Side-chain swaps in a nanobody designed against a Cytophagales response regulatory domain

The target was a response regulatory domain-containing protein from Cytophagales.

Target sequence: MADTKTILIAEDSSVILNLTKKILELQNYKIVTAKNGREVLNQVEKQKIDAILMDLNIPIKNGMDCTREIRNHENKEIAGVPIIAVTGNANNYTMEEFKEAGINAYLPKPLDFDMLVQTVKQYVS

Starting nanobody, numbered sequentially along the chain: QVQLQESGGGLVQAGGSLRLSCAASGNVYHSSAMGWYRQAPGKEREFVAAIAYKPFDAYADSVKGRFTISRDNAKNTVYLQMNSLKPEDTAVYYCASDFESYWGQGTQVTVSS

Computed backbone of the complex, before any changes:
């Protein structure tokens, strides 16, 4: 039997988090959540994560810095995890900045939940 | 700039109902999600309900089946229908949007036994 894919949602807004969790659970993903960058790093160490939805504006350690730290991890499975950025400030970033940090894709806020489902499927299939 | 204004709170007996409103102005209507939090005295703020621009909703377990969130996109307004109210629902209720983690002064809901 195929293993259930686990998605880590890094988001400190409970409005966004609960909607995102519900739509992805309906797609039969296991959901793990983090409300700040330290929790993101703890979760990737604690269990296998198949993709991360990373709000770039999470507290303690922002999503860009979290991405850079993950990409520098000595465990190649952790370092290579697909990371989909979520941002309301996409105009503040160039595609080169996303690439340099190790971001695989981005979704602008306000979120299109159909696009979110499609993008996650692309990176965990 | 986004402005959110909550209304509809009050004092109600246990088992009763209230309907809260959150009127949004500015550019918040282009936000895909809005929702409600609540905070009782001495407790941390907790999530209550959320609704996306396309009707899709989520609820905290403690309110499922009793509360219903809805939106009127023509009026840029989100509603929280609260039925079968309990004393533990007593709190200040805040509206928020996903575009900015913004909420106003809140509206007090008090449920007497």
């Amino acid at each position: 039997m195929a293993d259930t894919k686990t998605i880590l949602i890094a988001e400190d807004s409970s409005v966004i988090l609960n909607l995102t969790k519900k739509i992805l659970e309906l797609q039969n993903y296991k959901i793990v959540t983090a409300k700040n960058g330290r929790e993101v790093l703890n979760q990737v160490e604690k269990q296998k994560i198949d993709a991360i939805l990373m709000d770039l504006n999470i507290p303690i350690k922002n999503g860009m810095d979290c991405t850079r730290e993950i990409r520098n991890h000595e465990n190649k499975e952790i370092a290579g995890v697909p990371i989909i950025a979520v941002t309301g400030n996409a105009n503040n970033y160039t595609m080169e900045e996303f690439k340099e940090a190790g971001i695989n894709a981005y979704l602008p806020k306000p979120l299109d939940f159909d696009m979110l489902v499609q993008t996650v499927k692309q990176y965990v299939s | 700039q986004v402005q959110l204004q909550e209304s509809g709170g009050g004092l109600v007996q246990a088992g009763g109902s209230l309907r809260l409103s959150c009127a949004a102005s500015g550019n918040v209507y282009h936000s895909s999600a809005m929702g409600w939090y609540r905070q009782a005295p001495g407790k941390e703020r907790e999530f209550v309900a959320a609704i996306a621009y396309k009707p899709f909703d989520a609820y905290a377990d403690s309110v499922k089946g009793r509360f219903t969130i809805s939106r009127d996109n023509a009026k840029n307004t989100v509603y929280l229908q609260m039925n079968s109210l309990k004393p533990e629902d007593t709190a200040v209720y805040y509206c928020a949007s996903d575009f900015e983690s913004y909420w106003g002064q809140g509206t007090q809901v008090t449920v007497s036994s």

All structures and effects came from computational prediction, and none was confirmed by experiment.

1. The first candidate combined Ser32→Asn, Ala58→Val and Asp98→Ile in the nanobody and gave a large predicted loss. Ala58 in CDR2 had rested against target Asn18 and Leu19, and Asp98 in CDR3 against target Ile16, while Ser32 had no steady partner. No reliable complex emerged, so the cause was unresolved and the starting design remained the current lead.

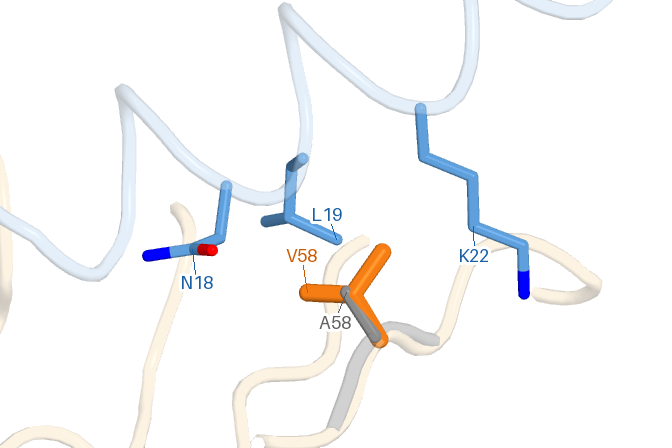
Ala58→Val laid onto the earlier pose beside target Asn18, Leu19 and Lys22, with the old side chain gray, the new one orange and target residues blue. Dashes in these pictures mark polar contacts in a single prediction; the text goes by what most predictions agree on, which may be fewer bonds.

2. With Phe56→Leu, Asp57→Ser and Asp98→Glu, predicted affinity increased greatly. Leu56 kept the contacts with target Leu19, Lys22 and Ile23 and exchanged Leu26 for Phe113. Ser57 gave up a salt bridge to target Lys22 but retained the backbone hydrogen bond. Glu98 still touched target Ile16, added Pro110, and hydrogen-bonded to the Leu111 backbone and, through its own backbone, to Ser13. Nearby, binder Phe99 gained contact with target Pro110, and binder Glu100 a hydrogen bond to target Ser13. Glutamate's longer reach plausibly helped anchor CDR3, although no swap was tested alone. This candidate became the current lead.

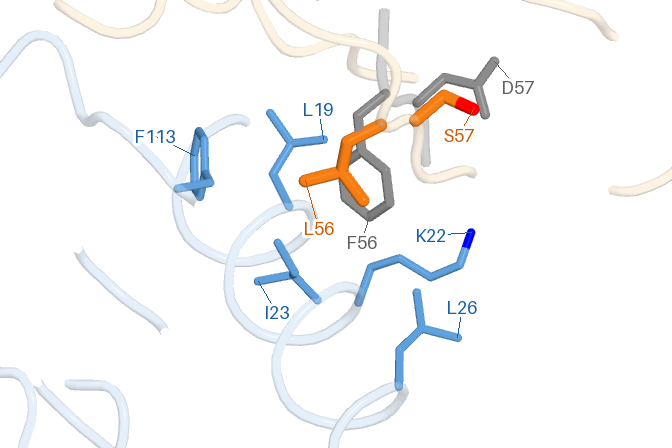
Phe56→Leu and Asp57→Ser beside target Leu19, Lys22, Ile23, Leu26 and Phe113.

3. Ala52→Pro, Leu56→Phe and Ala58→His were predicted to destabilize the complex severely. All lay in CDR2, where Ala52 had met target Phe113 and the others flanked target Leu19. The binding mode became uncertain. Phe56 had been accommodated in the starting design, which cast more suspicion on the rigid proline or bulky histidine.

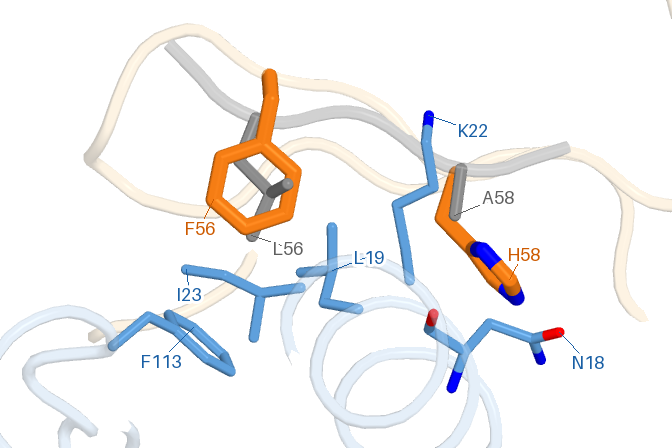
Leu56→Phe and Ala58→His laid onto the earlier pose near target Asn18, Leu19, Lys22, Ile23 and Phe113.

4. Pairing Ala58→Val with Phe99→Glu brought a predicted loss. Val58 left target Asn18 to touch Leu19, Lys22 and Ile23, while Glu99 lacked the old ring's contacts with target Lys109 and Pro110. Binder Phe47, Ala50 and Leu56 lost target Ser14, Val15 and Leu19, respectively. A new hydrogen bond (binder Tyr37 to target Asn18) and salt bridge (binder Asp61 to target Lys22) evidently did not compensate. The larger valine may have shifted the nanobody along the helix.

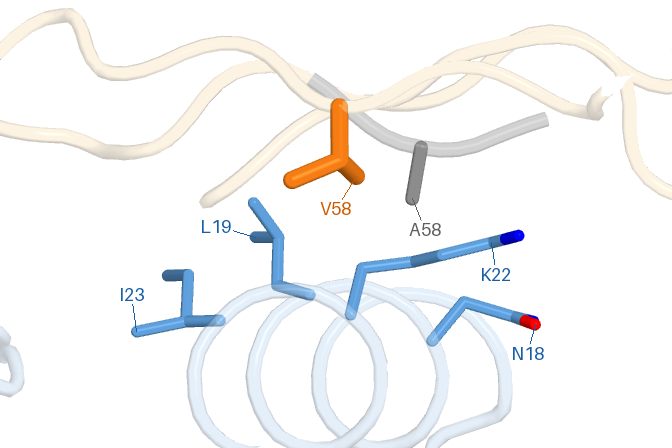
Ala58→Val beside target Asn18, Leu19, Lys22 and Ile23.

5. Predicted affinity decreased sharply with Ala50→Val, Ile51→Ala and Phe99→Tyr. In the current lead, Ala50 sat against target Val15 and Leu19, Ile51 grazed Leu19, and Phe99 covered Lys109 and Pro110. The candidate could not be placed reliably, perhaps because a branched side chain at 50 crowded the target helix.

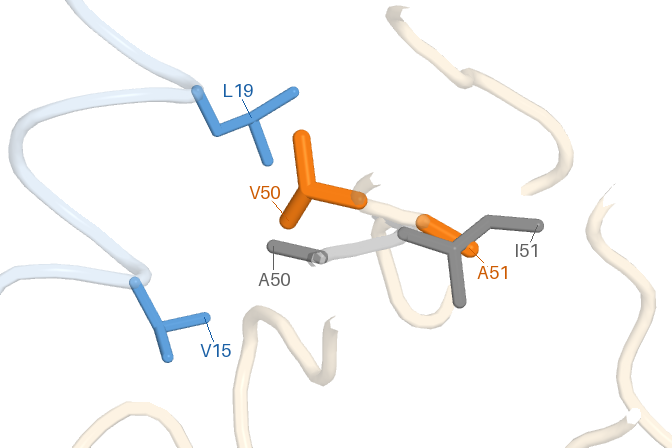
Ala50→Val and Ile51→Ala beside target Val15 and Leu19.

6. A large predicted loss followed Ser31→Gly, Ala50→Leu and Glu98→Val, and the docking was ambiguous. Ser31 in CDR1 had touched target Pro110. Valine could not reproduce the glutamate side chain's hydrogen bond to the target Leu111 backbone, and leucine again added bulk facing target Val15 and Leu19. Either could have contributed.

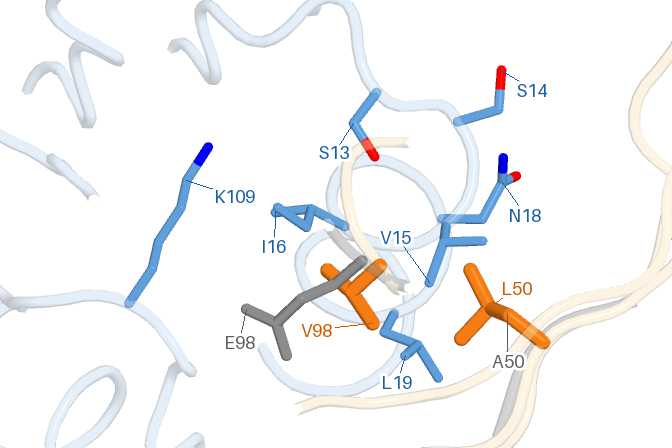
Glu98→Val and Ala50→Leu laid onto the earlier pose near target Ser13, Val15, Ile16, Leu19 and Lys109.

7. Ala50→Phe, Ala52→Glu and Leu56→Ile were predicted to destabilize the complex strongly. The original residues had covered a largely hydrophobic patch comprising target Val15, Leu19, Ile23 and Phe113. No dependable arrangement was found, possibly because the ring needed too much room or the charge suited its neighbor, target Phe113, poorly.

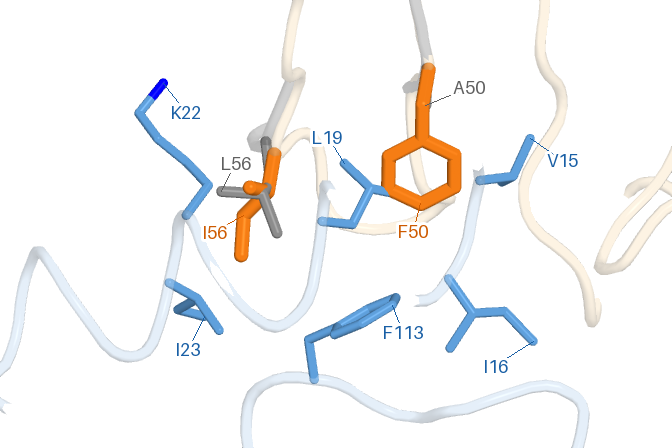
Leu56→Ile and Ala50→Phe laid onto the earlier pose near target Val15, Leu19, Lys22, Ile23 and Phe113.

8. For Ala33→Tyr with Leu56→Phe, the predicted loss was large. Ala33 in CDR1 had only brushed the target, whereas tyrosine pressed against target Val15, Ile16, Leu19 and Phe113 and hydrogen-bonded to the Leu111 backbone. Phe56 added target Leu26. However, binder Glu98 lost its bond to target Ser13, and binder Phe99 left target Lys109 and Pro110. The added bulk apparently made its contacts at the expense of CDR3.

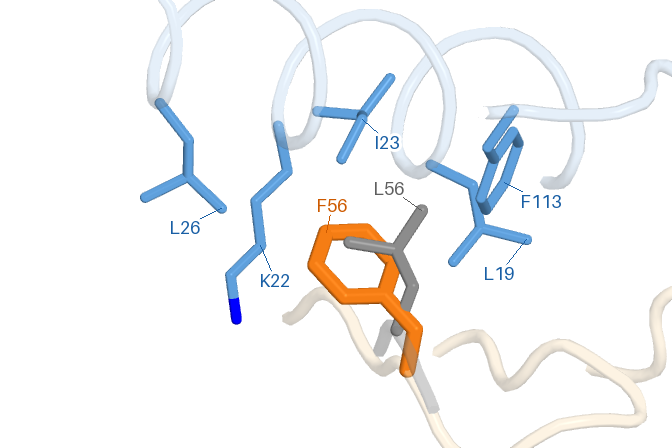
Leu56→Phe beside target Leu19, Lys22, Ile23, Leu26 and Phe113.

9. Ser97→Asp and Phe99→Thr, both in CDR3, produced a predicted gain. Asp97 just reached target Val15, where serine had no steady contact, and Thr99 relinquished target Lys109 and Pro110. Hydrogen bonds from binder Tyr37 to the target Ser14 backbone and from binder Glu100 to target Ser13 also disappeared. These contacts did not explain the improvement, but they showed that the ring at 99 was dispensable here. Both swaps were carried forward in the current lead.

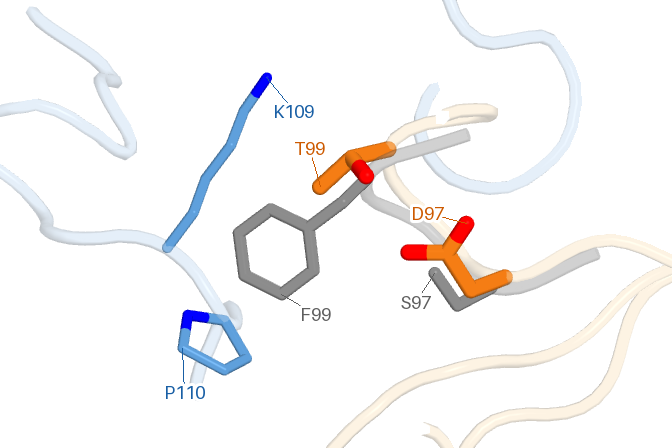
Phe99→Thr and Ser97→Asp with target Lys109 and Pro110.

10. Leu56→Trp, Ala58→Tyr and Glu100→Asn caused predicted affinity to decrease steeply, leaving no well-defined complex. Large rings replaced compact side chains beside target Leu19 and may have crowded the helix. The shorter Asn100 might also have weakened the hold that glutamate had on target Ser13 and the Ser14 backbone.

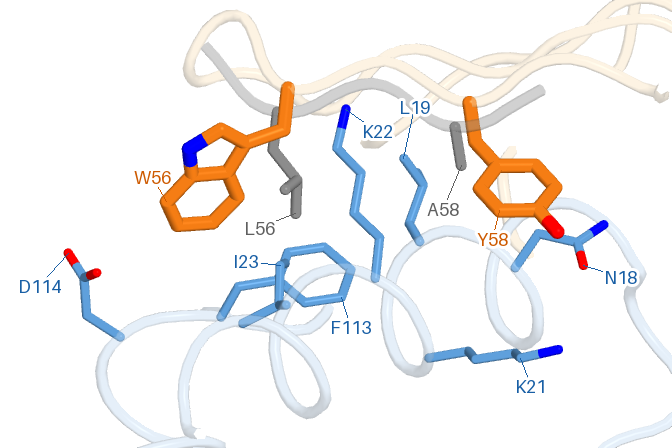
Leu56→Trp and Ala58→Tyr near target Asn18, Leu19, Lys22, Ile23 and Phe113.

11. The candidate bearing Ile51→Thr, Leu56→Phe and Asp97→Tyr showed a large predicted loss. Thr51 skimmed target Leu19 as isoleucine had, Phe56 traded target Phe113 for Leu26, and Tyr97 lost the light touch on target Val15. Binder Tyr37 regained its bond to the target Ser14 backbone. Such modest changes hardly accounted for the size of the drop.

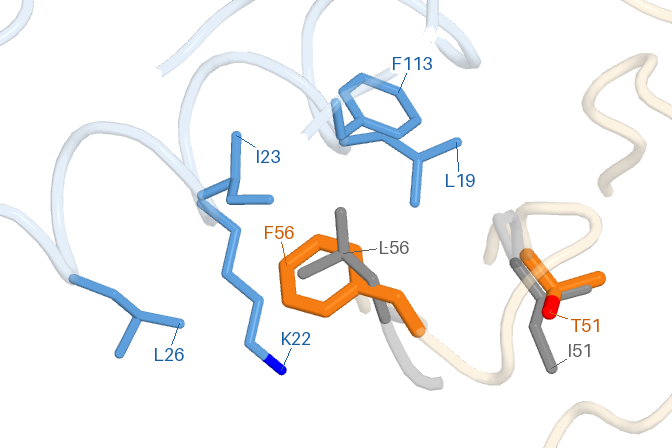
Leu56→Phe and Ile51→Thr beside target Leu19, Lys22, Ile23, Leu26 and Phe113.

12. Ala33→Ser, Ala52→Gly and Glu98→Gly were predicted to destabilize the complex. Ser33 remained marginal, and Gly52 lost target Phe113, merely grazing Leu19. Gly98 kept the backbone bond to target Ser13 but lost Ile16, Pro110 and the bond to Leu111. Removing the side chains at 52 and 98 probably cost useful packing, and glycine may also have loosened both loops.

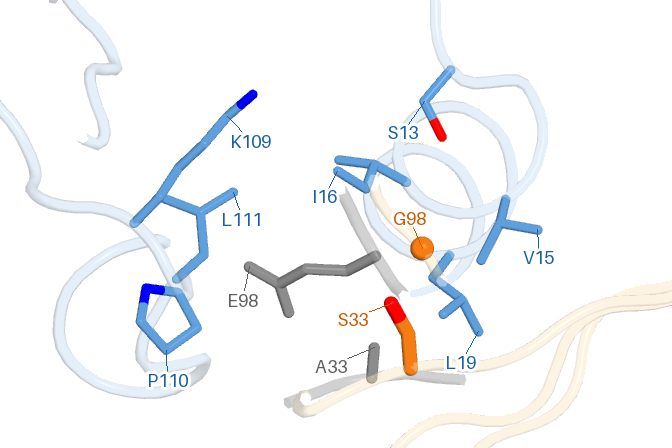
Glu98→Gly and Ala33→Ser near target Ser13, Val15, Ile16, Leu19, Pro110 and Leu111.

13. With Ile51→Thr and Asp97→Trp, predicted affinity decreased greatly. Thr51 still skimmed target Leu19, Trp97 found no steady partner, and binder Tyr37 again bonded to the target Ser14 backbone. Contacts offered little explanation. The resemblance to candidate 11, this time with Leu56 intact, implicated threonine at 51, an aromatic residue at 97, or both.

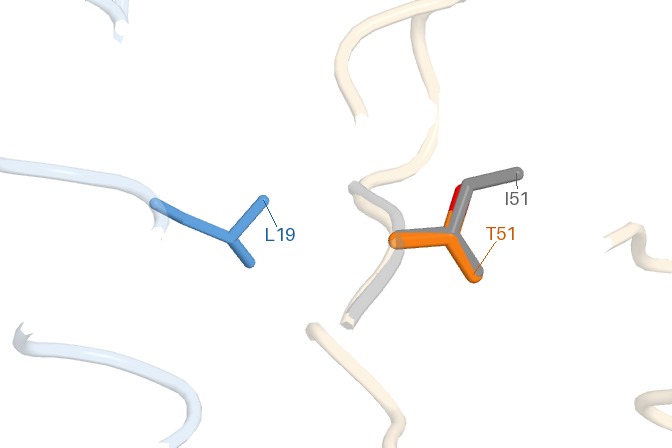
Ile51→Thr beside target Leu19.

14. Combining Ala33→Tyr and Leu56→Arg led to a large predicted loss and an uncertain binding mode. Arginine brought positive charge to a position that had faced target Lys22 and the nonpolar Leu19, Ile23 and Phe113. That mismatch was one plausible cause, and the bulk of Tyr33, also present in candidate 8, was another.

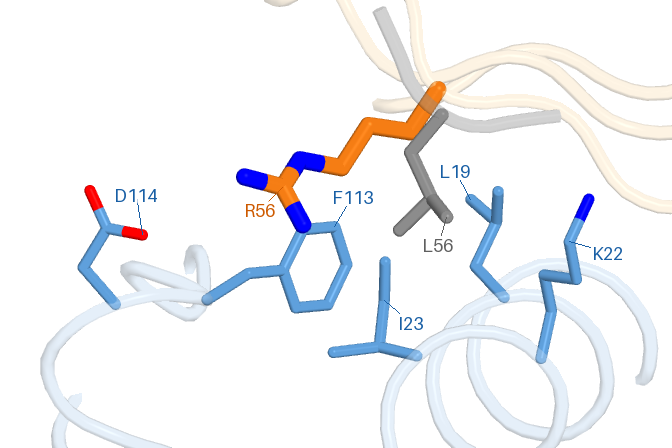
Leu56→Arg near target Leu19, Lys22, Ile23, Phe113 and Asp114.

15. Leu56→Ala with Ser57→Arg was predicted to destabilize the complex. Alanine retained only target Ile23, losing Leu19, Lys22 and Phe113. Arg57 brushed target Leu19 and Lys22 without the former backbone hydrogen bond. The loss probably reflected thinner hydrophobic packing, the missing bond, or repulsion between arginine and lysine.

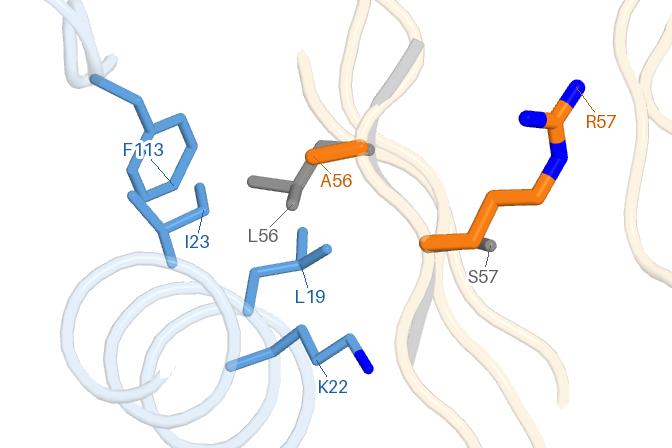
Leu56→Ala and Ser57→Arg beside target Leu19, Lys22, Ile23 and Phe113.

16. Predicted affinity decreased markedly for Ala50→Val and Leu56→Val, and no trustworthy structure resulted. Both swaps preserved hydrophobicity but placed branching next to the backbone. Valine may have been too wide against target Val15 and Leu19 at position 50, and too short to span target Leu19, Ile23 and Phe113 at 56.

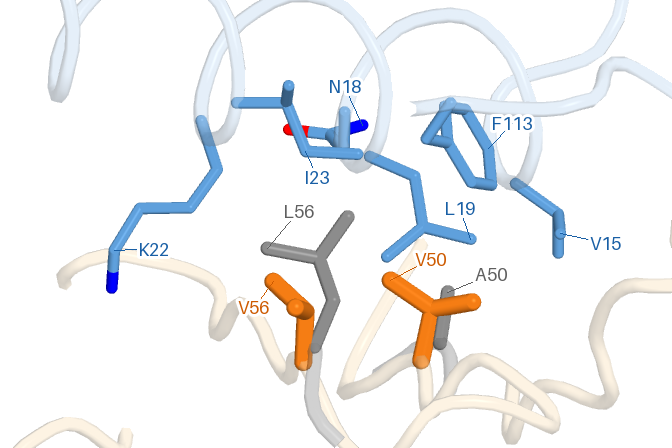
Leu56→Val and Ala50→Val near target Val15, Leu19, Lys22, Ile23 and Phe113.

17. Ala50→Leu and Ala52→Leu yielded a large predicted loss, with the nanobody's placement unresolved. Although leucine suited target Val15, Leu19 and Phe113 chemically, the alanines had already reached those residues, which suggested that little space remained for longer side chains.

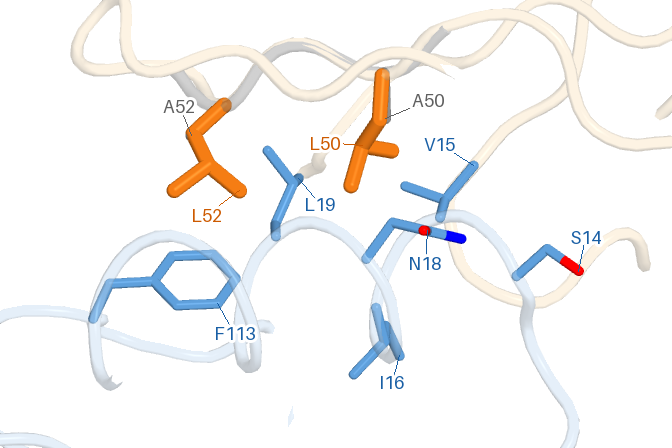
Ala52→Leu and Ala50→Leu laid onto the earlier pose near target Val15, Leu19 and Phe113.

18. Ala33→Phe and Glu100→Leu were predicted to destabilize the complex severely, and no credible binding mode remained. A ring again replaced the alanine bordering target Val15 and Leu19. Leucine also could not form the glutamate's hydrogen bond to the target Ser14 backbone, so crowding and lost polarity were both possible causes.

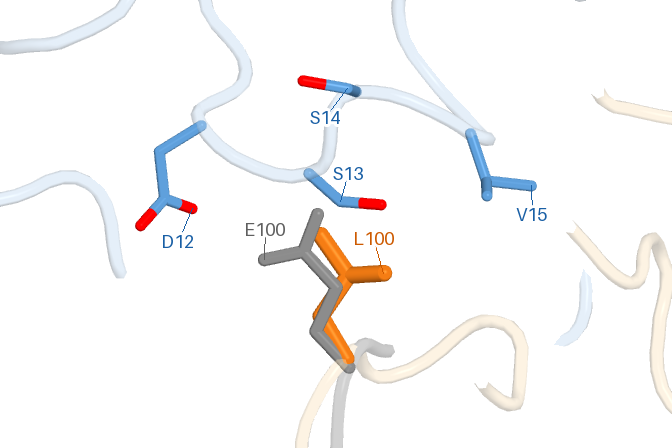
Glu100→Leu laid onto the earlier pose near target Asp12, Ser13, Ser14 and Val15.

19. Ser31→Thr, Ala50→Val and Ser57→Ala gave a large predicted loss and an ill-defined complex. Ser31 had only grazed target Pro110, and Ser57 had bonded to target Lys22 through its backbone, which alanine could in principle also do. Enlargement at 50 was therefore the likeliest cause, although it was never tested alone.

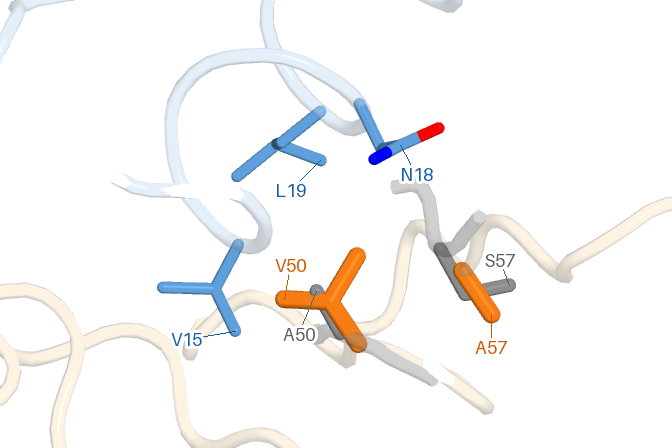
Ala50→Val and Ser57→Ala near target Val15, Asn18 and Leu19.

Candidate 9 was the best design overall, with a confidently modelled interface and a large predicted gain over the start. It carried Phe56→Leu, Asp57→Ser, Ser97→Asp, Asp98→Glu and Phe99→Thr.

Final nanobody sequence: QVQLQESGGGLVQAGGSLRLSCAASGNVYHSSAMGWYRQAPGKEREFVAAIAYKPLSAYADSVKGRFTISRDNAKNTVYLQMNSLKPEDTAVYYCADETESYWGQGTQVTVSS

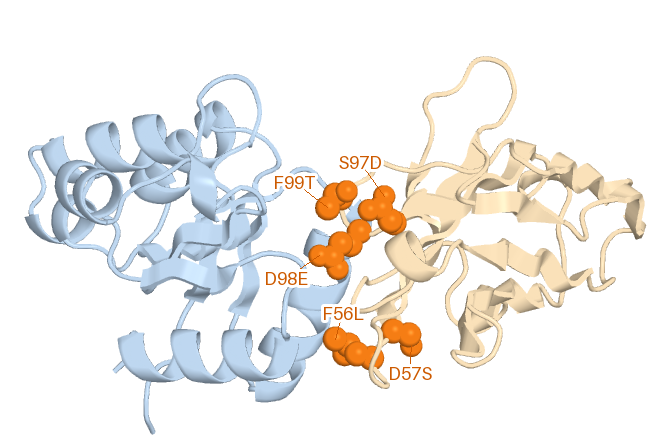
The whole final complex, with the target pale blue, the nanobody pale orange and side chains differing from the start as orange spheres.

The predictions favored a close fit against the target helix bearing Ser14, Val15, Asn18, Leu19, Lys22 and Ile23. Binder framework residues Tyr37 and Phe47 covered its beginning, with Tyr37 hydrogen-bonding to the target Val15 backbone. Small alanines at binder positions 50, 52 and 58 met target Val15, Asn18, Leu19 and Phe113, while a medium-sized hydrophobic Leu56 bridged target Leu19, Ile23 and Phe113. Polar anchors surrounded this core: binder Lys54 paired with target Asp114, and the Ser57 backbone bonded to target Lys22. In CDR3, Glu98 engaged target Ser13, Ile16, Pro110 and Leu111, and Glu100 engaged Ser13 and Ser14. Asp97 and Thr99 were favored as a pair despite making little contact.

The predictions disfavored larger residues at binder positions 50, 52 and 58, rings at 33 or 97, replacement of Ile51 or Leu56, arginine near target Lys22, and removal of either CDR3 glutamate. Because every candidate combined swaps, these preferences remained inferences from recurring patterns.